The target is a type II toxin-antitoxin system RelE/ParE family toxin from Aliihoeflea.

Target sequence: MELDIFVAPAARDDLDNAARYLAQRNPQAAISLFQQFDHLVDLIRARPFMGPAVASIKFIDMRKATMPPYVVYYRVTESAIEIARILHHARESERQKL

Starting antibody Fv, numbered sequentially along each chain: VH: QVQLLESGGGLVQPGRSLRLSCAASGFDIDGIYMHWVRQPPGKGLEWVSGSEGEYLDKVYADSVKGRFTISRDSAKNSLHLQMNSLRVEDTALYYCAKNGTADGGIIIPGLGIDIWGQGTMVTVSS VL: AIRMTQSPSSLSASVGDRVTITCRASQSIYEEVNWYQQKPGKAPNLLIYAADELESGVPSRFSGSGSGTDFTLTISSLQPEDFATYYCQQSDVELYTFGGGTKVEIK

Co-folded model of the target and the binder:
Amino acid sequence: MELDIFVAPAARDDLDNAARYLAQRNPQAAISLFQQFDHLVDLIRARPFMGPAVASIKFIDMRKATMPPYVVYYRVTESAIEIARILHHARESERQKL
Amino acid sequence: QVQLLESGGGLVQPGRSLRLSCAASGFDIDGIYMHWVRQPPGKGLEWVSGSEGEYLDKVYADSVKGRFTISRDSAKNSLHLQMNSLRVEDTALYYCAKNGTADGGIIIPGLGIDIWGQGTMVTVSS
Amino acid sequence: AIRMTQSPSSLSASVGDRVTITCRASQSIYEEVNWYQQKPGKAPNLLIYAADELESGVPSRFSGSGSGTDFTLTISSLQPEDFATYYCQQSDVELYTFGGGTKVEIK
Repeated sequence: MELDIFVAPAARDDLDNAARYLAQRNPQAAISLFQQFDHLVDLIRARPFMGPAVASIKFIDMRKATMPPYVVYYRVTESAIEIARILHHARESERQKL
Repeated sequence: QVQLLESGGGLVQPGRSLRLSCAASGFDIDGIYMHWVRQPPGKGLEWVSGSEGEYLDKVYADSVKGRFTISRDSAKNSLHLQMNSLRVEDTALYYCAKNGTADGGIIIPGLGIDIWGQGTMVTVSS
Repeated sequence: AIRMTQSPSSLSASVGDRVTITCRASQSIYEEVNWYQQKPGKAPNLLIYAADELESGVPSRFSGSGSGTDFTLTISSLQPEDFATYYCQQSDVELYTFGGGTKVEIK
């Protein structure tokens, strides 16, 4: 089963912000982030349910997979895989609404 | 060589606390999904807790929720389990375990638990 | 929590036998089941993930199948080193659960 990938506006912003942060320190790290994201997307497309359904109430109907240090949250619909958020696992600011 | 080494087990009375530690070597635990799994003597495996980081959601089995806290110390490359209000039914060998990774270091928990420590024994008895 | 019901709880078999172990989930979990082998006094070893994917280094006599709620681990020709306890584990929901285990003993 191969579904279309849709990157939600919030996830696009998350990815751009992560890339900008990394590029300030090391431009190669920003390139590597995009390569990891493309690879993660390929893995999710091949087996959409290998990322588990998240137990947290704040991420209802969400699945996750990780490209360290970022956790990618996504949904699987009948027609698409929606990348919903891309959050850093070690930053307290990412715990918004807790 | 990738290894996990648990410590901190022992004999304690009900209602007391213990803190388990797990030293990781051969890989950086930062961002890796880590598990605690326990096995009561002569019984099966029971998943206890897991997370990939300190600041996103941590997950606990219902039997330990509110009493156990998973944490990690990236500087020491270690995983921890704080166990409070211990009960006799918490008696088990506690394993620290690492989730498998795909190429490029991608972690998808559906890849299963590929590296386990030897376990540390916790006995809760009056 | 998703309940994983494993059967049989134990079985006796001879070297060379074909062994089949089953696992049933309390709800559909797609293909998201893993299988582990555990020998006495040792930590578990991952055998199979995603119902049918063989972990690196695992002998080809091990195979997995199933989808939805019913899953099977098969050992095509049992070897002396395969006498162990086997566990299934669901990974569809992040509140992971193991089956009760199947002990495979020498007949």

All structures and effects on binding described here are computational predictions, not measurements.

## Variant 1: light Y30D+D92L

Light Y30 rests against target F49, while light D92 forms a salt bridge with target R63 and a backbone hydrogen bond with target A53. The variant ranks lower than the starting sequence, which remains the working design. Both new side chains touch F49 and the backbone bond survives, but leucine cannot pair with the arginine's charge. That loss is a plausible cause, although neither substitution is tested alone.

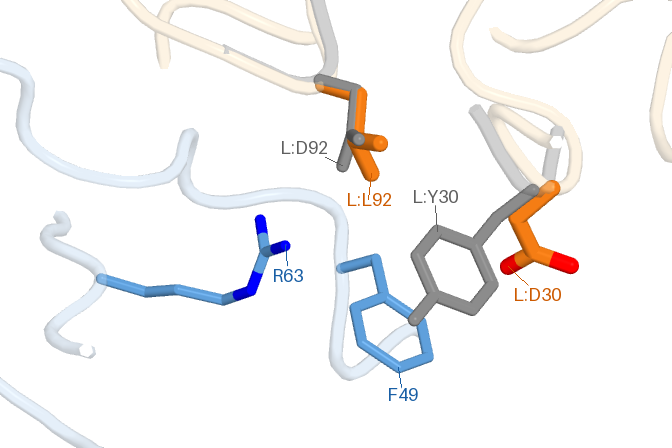
Light Y30D+D92L beside target F49 and R63, with old side chains gray, new ones orange and target residues blue. Throughout, dashed lines are the polar contacts of just the one model drawn; a bond that most other predictions lack is treated as absent in the text.

## Variant 2: heavy Y33E+D103G

Heavy Y33 only grazes target K64, and heavy D103 lies against target H39, hydrogen bonding to it through the backbone. The pair is predicted to be harmful. Heavy E33 gains a salt bridge with K64, while heavy G103 keeps only the backbone bond. The added charge pair apparently fails to make up for the side chains removed.

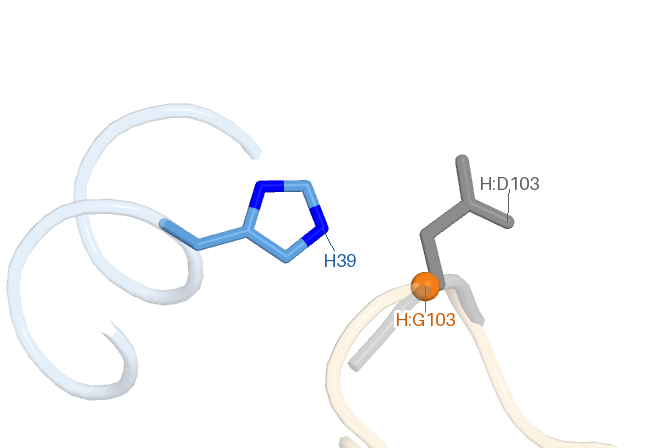
Heavy D103G beside target H39.

## Variant 3: heavy E52Q + light D92L

Heavy E52 touches target V71 and forms a salt bridge with target K64, and light D92 pairs with target R63. This variant ranks lower. Heavy Q52 hydrogen bonds to target T66 and light L92 meets target F49, but both salt bridges disappear, as does one between light D52 and target R47. Neutral contacts seem a poor exchange beside these basic residues.

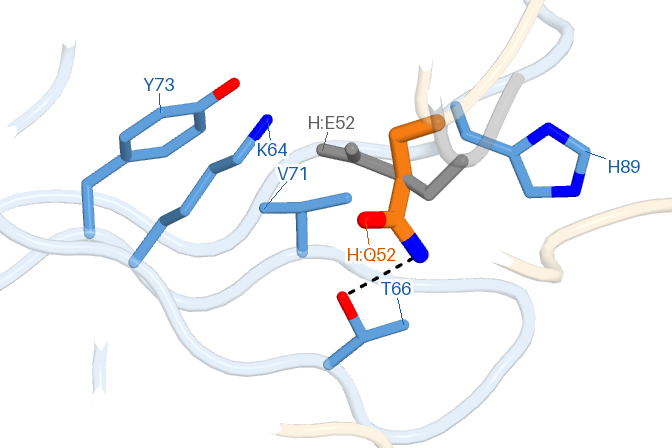
Heavy E52Q among target K64, T66 and V71.

## Variant 4: light Y30V+E32L

Both original residues contact target F49, and light E32 also reaches target M50. Replacing them is predicted to be harmful. Valine and leucine preserve those contacts, while heavy Y55 loses its hold on target H89, R91 and E92. The local contacts do not explain the decline.

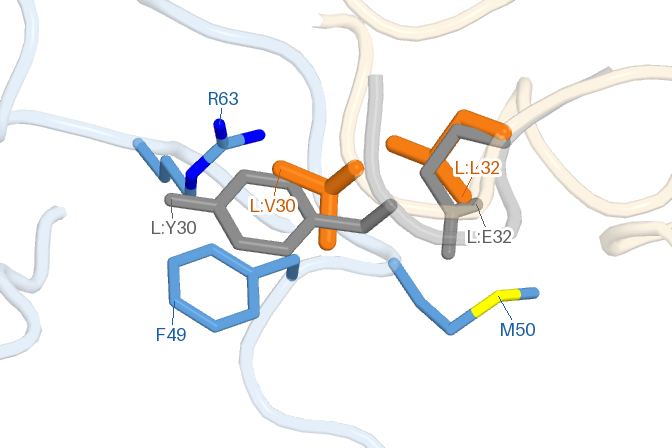
Light Y30V+E32L near target F49, M50 and R63.

## Variant 5: heavy G31E + light S91L

The backbone of heavy G31 hydrogen bonds to target H89, and light S91 brushes target P52. The result ranks far lower. Heavy E31 finds no lasting partner, and although light L91 settles against P52, neighbouring light D92 loses its backbone bond to target A53. Larger side chains at one or both sites may displace the surrounding loops.

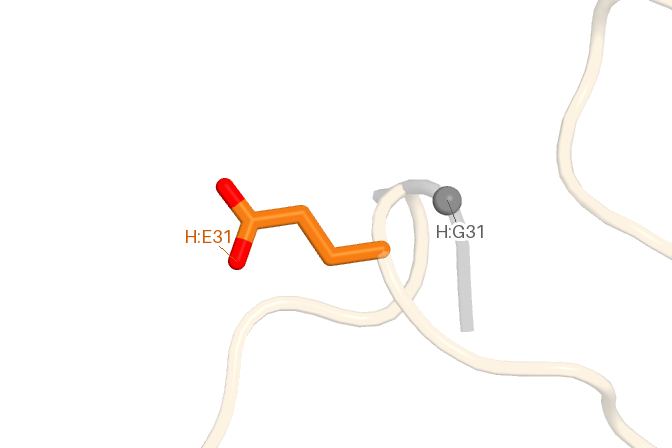
Heavy G31E, with the old binder overlaid on the new pose and no target residue near enough to draw.

## Variant 6: heavy Y55G+G104L

Heavy Y55 lies along target A90, R91, E92 and R95 and shares a backbone bond with target H89. Heavy G104 offers just a backbone bond to target Q36. The pair is predicted to be helpful, and both substitutions enter the working design.

Both backbone bonds persist. Heavy G55 gives up the tyrosine's packing, whereas heavy L104 now covers Q36 and H39 on a target helix, though heavy D103 loses its bond to H39. Burying this helical surface may supply the gain, but removing the tyrosine could also contribute.

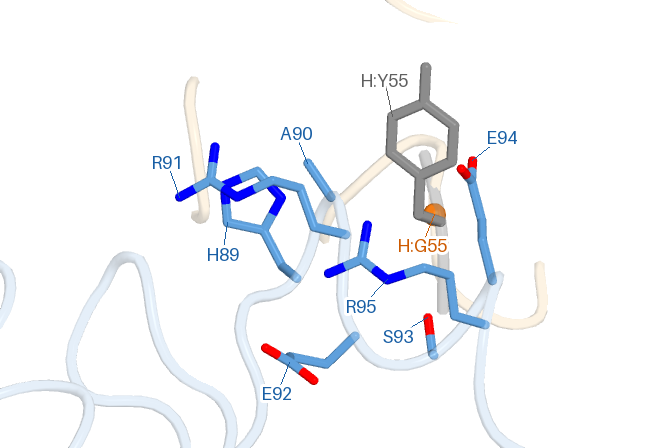
Heavy Y55G beside the target segment from H89 to R95.

## Variant 7: heavy Y33V+L104I

Heavy Y33 has marginal contact with target K64, and heavy L104 covers target Q36 and H39. The variant ranks far below the working design. Heavy V33 makes no stable contact, heavy I104 stops packing against Q36, and heavy D30 and G55 lose their bonds to target H89. Isoleucine's branching near the backbone may fit the helix poorly, or the tyrosine may be needed to support nearby loops.

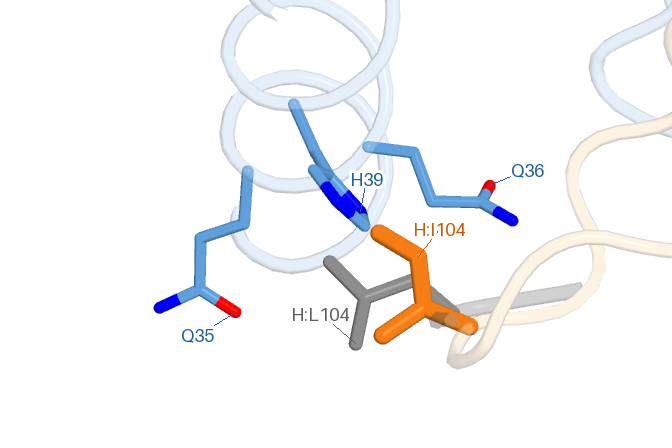
Heavy L104I beside target Q35, Q36 and H39.

## Variant 8: light D52Y+S91A

Light D52 forms a salt bridge with target R47, while light S91 scarcely reaches target P52. These substitutions are predicted to be harmful. Alanine sits much as serine did, but light Y52 makes no sustained contact and light A50 also parts from R47. Weaker engagement of this arginine is the likely cost.

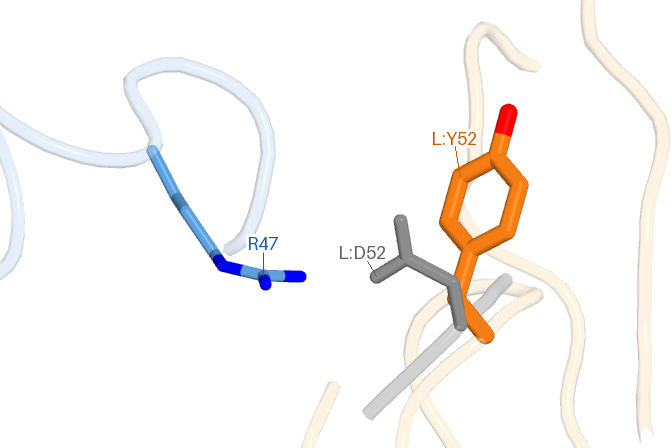
Light D52Y beside target R47.

## Variant 9: light Y30N+Y96L

Light Y30 contacts target F49, and light Y96 contacts target P52. The exchange is predicted to be harmless, though it brings no gain and is not kept. Light N30 still meets F49, while light L96 loses contact with the target. Neither aromatic ring appears essential.

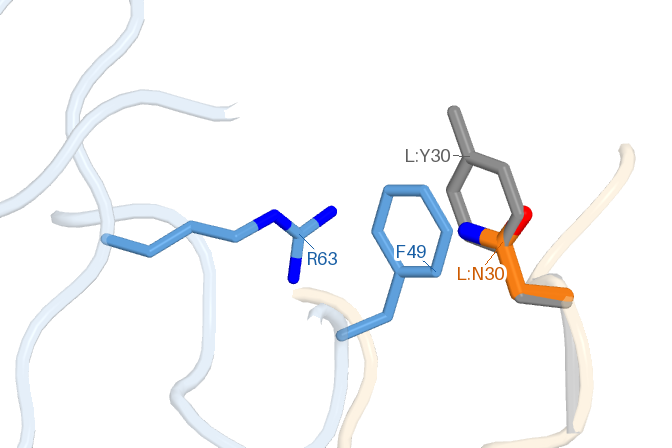
Light Y30N near target F49 and R63.

## Variant 10: heavy D30Q + light A50D

Heavy D30 hydrogen bonds to target H89, and light A50 sits against target R47. The ranking is essentially unchanged, so the working design stands. Light D50 adds a salt bridge with R47 and touches target M50, but heavy Q30 and G55 no longer bond to H89. The gains and losses may cancel.

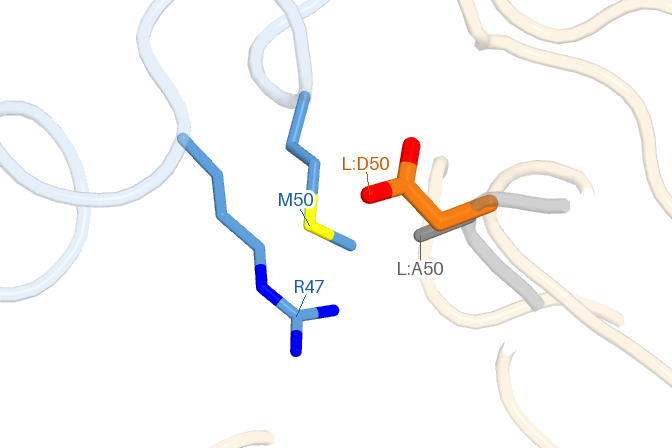
Light A50D beside target R47 and M50.

## Variant 11: light Y30F+Y96D

The two light-chain tyrosines lie against target F49 and P52, respectively. This pair is predicted to be very harmful. Light F30 retains its contact, light D96 has no steady partner, and heavy-chain bonds to target H89 are lost. Since leucine at light 96 also gave up P52 without penalty, the likelier problem is a poorly solvated charge at this position.

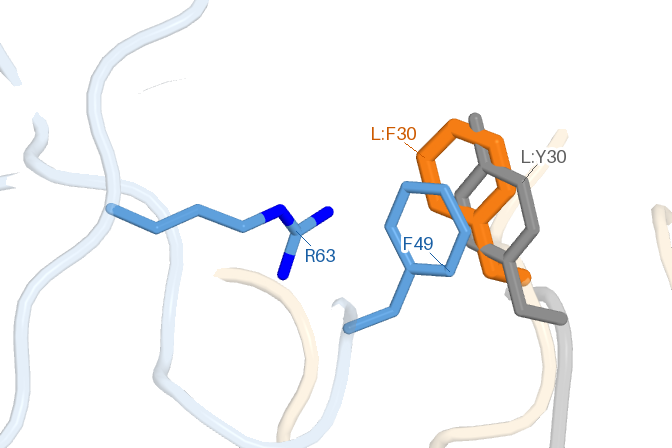
Light Y30F near target F49 and R63.

## Variant 12: heavy Y33D+L104F

Heavy Y33 skims target K64, while heavy L104 leans on target Q36 and H39. The variant ranks much lower. Heavy F104 maintains the leucine's contacts, but heavy D33 does not engage the target, and heavy D30 and G55 release target H89. Every variant replacing heavy Y33 has fallen, suggesting a structural role, although each carries a second substitution.

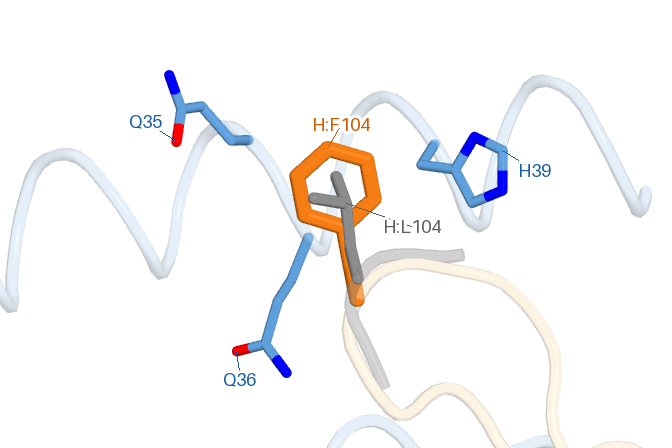
Heavy L104F beside target Q35, Q36 and H39.

## Variant 13: heavy K58T + light E32Q

Heavy K58 has no persistent target contact, and light E32 lies against target F49 and M50. The variant ranks higher and becomes the working design. Heavy T58 remains unengaged, light Q32 touches the same residues, and heavy G55 loses its bond to target H89, so the contacts do not explain the improvement. One possibility is that a neutral amide is cheaper to bury against this nonpolar patch than a carboxylate.

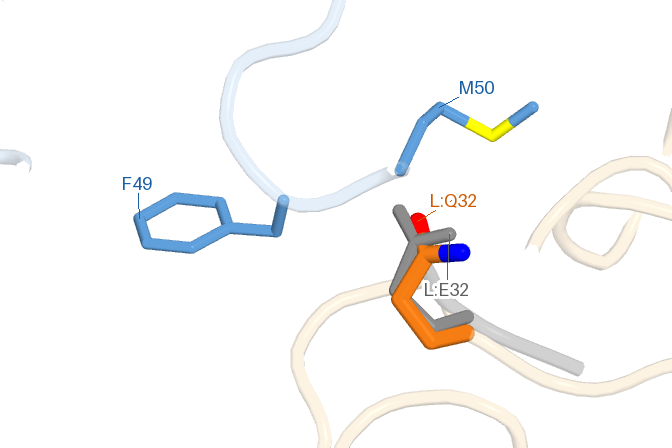
Light E32Q beside target F49 and M50.

## Variant 14: heavy E52D+I108L

Heavy E52 pairs with target K64, and heavy I108 nestles against target L43 and M50. The substitutions are predicted to be harmless, ranking about level, and are not carried forward. Heavy D52 keeps the salt bridge and adds a hydrogen bond to target T66, while heavy L108 keeps the same partners. Charge and hydrophobicity probably matter more here than exact shape.

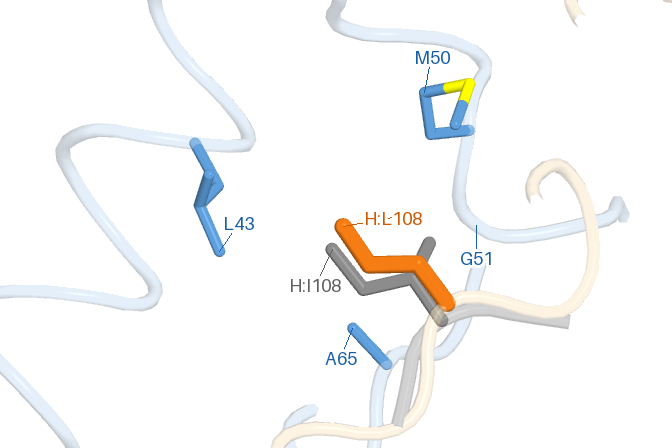
Heavy I108L among target L43, M50, G51 and A65.

## Variant 15: light Y30G+Y96L

In the working design, light Y30 still meets target F49 and light Y96 meets target P52. Replacing them this way ranks lower, and the variant is set aside. Neither new residue holds a target contact. Because Y96L was tolerated alongside Y30N, albeit in an earlier working design, losing the side chain against F49 is the probable cause.

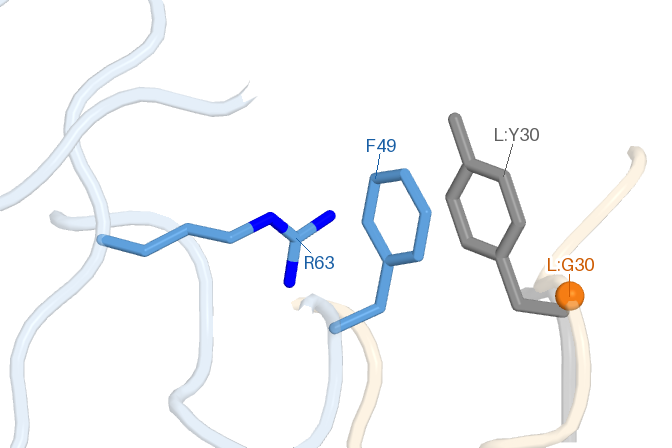
Light Y30G near target F49 and R63.

## The resulting design

The best design is variant 13, which carries heavy Y55G+K58T+G104L and light E32Q. It ranks higher than the start, and its interface is predicted with confidence.

Final sequence: VH: QVQLLESGGGLVQPGRSLRLSCAASGFDIDGIYMHWVRQPPGKGLEWVSGSEGEGLDTVYADSVKGRFTISRDSAKNSLHLQMNSLRVEDTALYYCAKNGTADLGIIIPGLGIDIWGQGTMVTVSS VL: AIRMTQSPSSLSASVGDRVTITCRASQSIYEQVNWYQQKPGKAPNLLIYAADELESGVPSRFSGSGSGTDFTLTISSLQPEDFATYYCQQSDVELYTFGGGTKVEIK

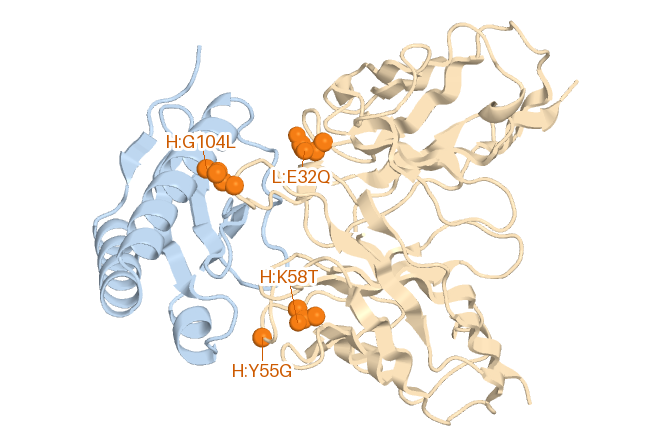
The final complex, with the target pale blue, the binder pale orange and side chains that differ from the start as orange spheres.

## What this target wants from a binder

The predictions favor a hydrophobic heavy CDR3. Heavy L104, I106 and I108 cover the target helix bearing Q36, H39, L40 and L43, and leucine also appears acceptable at heavy 108. Heavy I107 and G110 anchor the loop through backbone bonds to target T66 and M50.

Around this core, they favor acidic side chains facing the target's basic ones: heavy E52 (or aspartate) and light E94 at target K64, light D92 at target R63, and light D52 and E53 at target R47. Against target F49, tyrosine or asparagine serves at light 30, and the best design has a neutral glutamine at light 32.

The predictions disfavor removing the acids at heavy 52, light 52 or light 92, replacing heavy Y33, enlarging heavy G31 and light S91 together, and placing glycine at light 30 or aspartate at light 96. Because every substitution is made as part of a pair, these preferences for single positions remain inferences.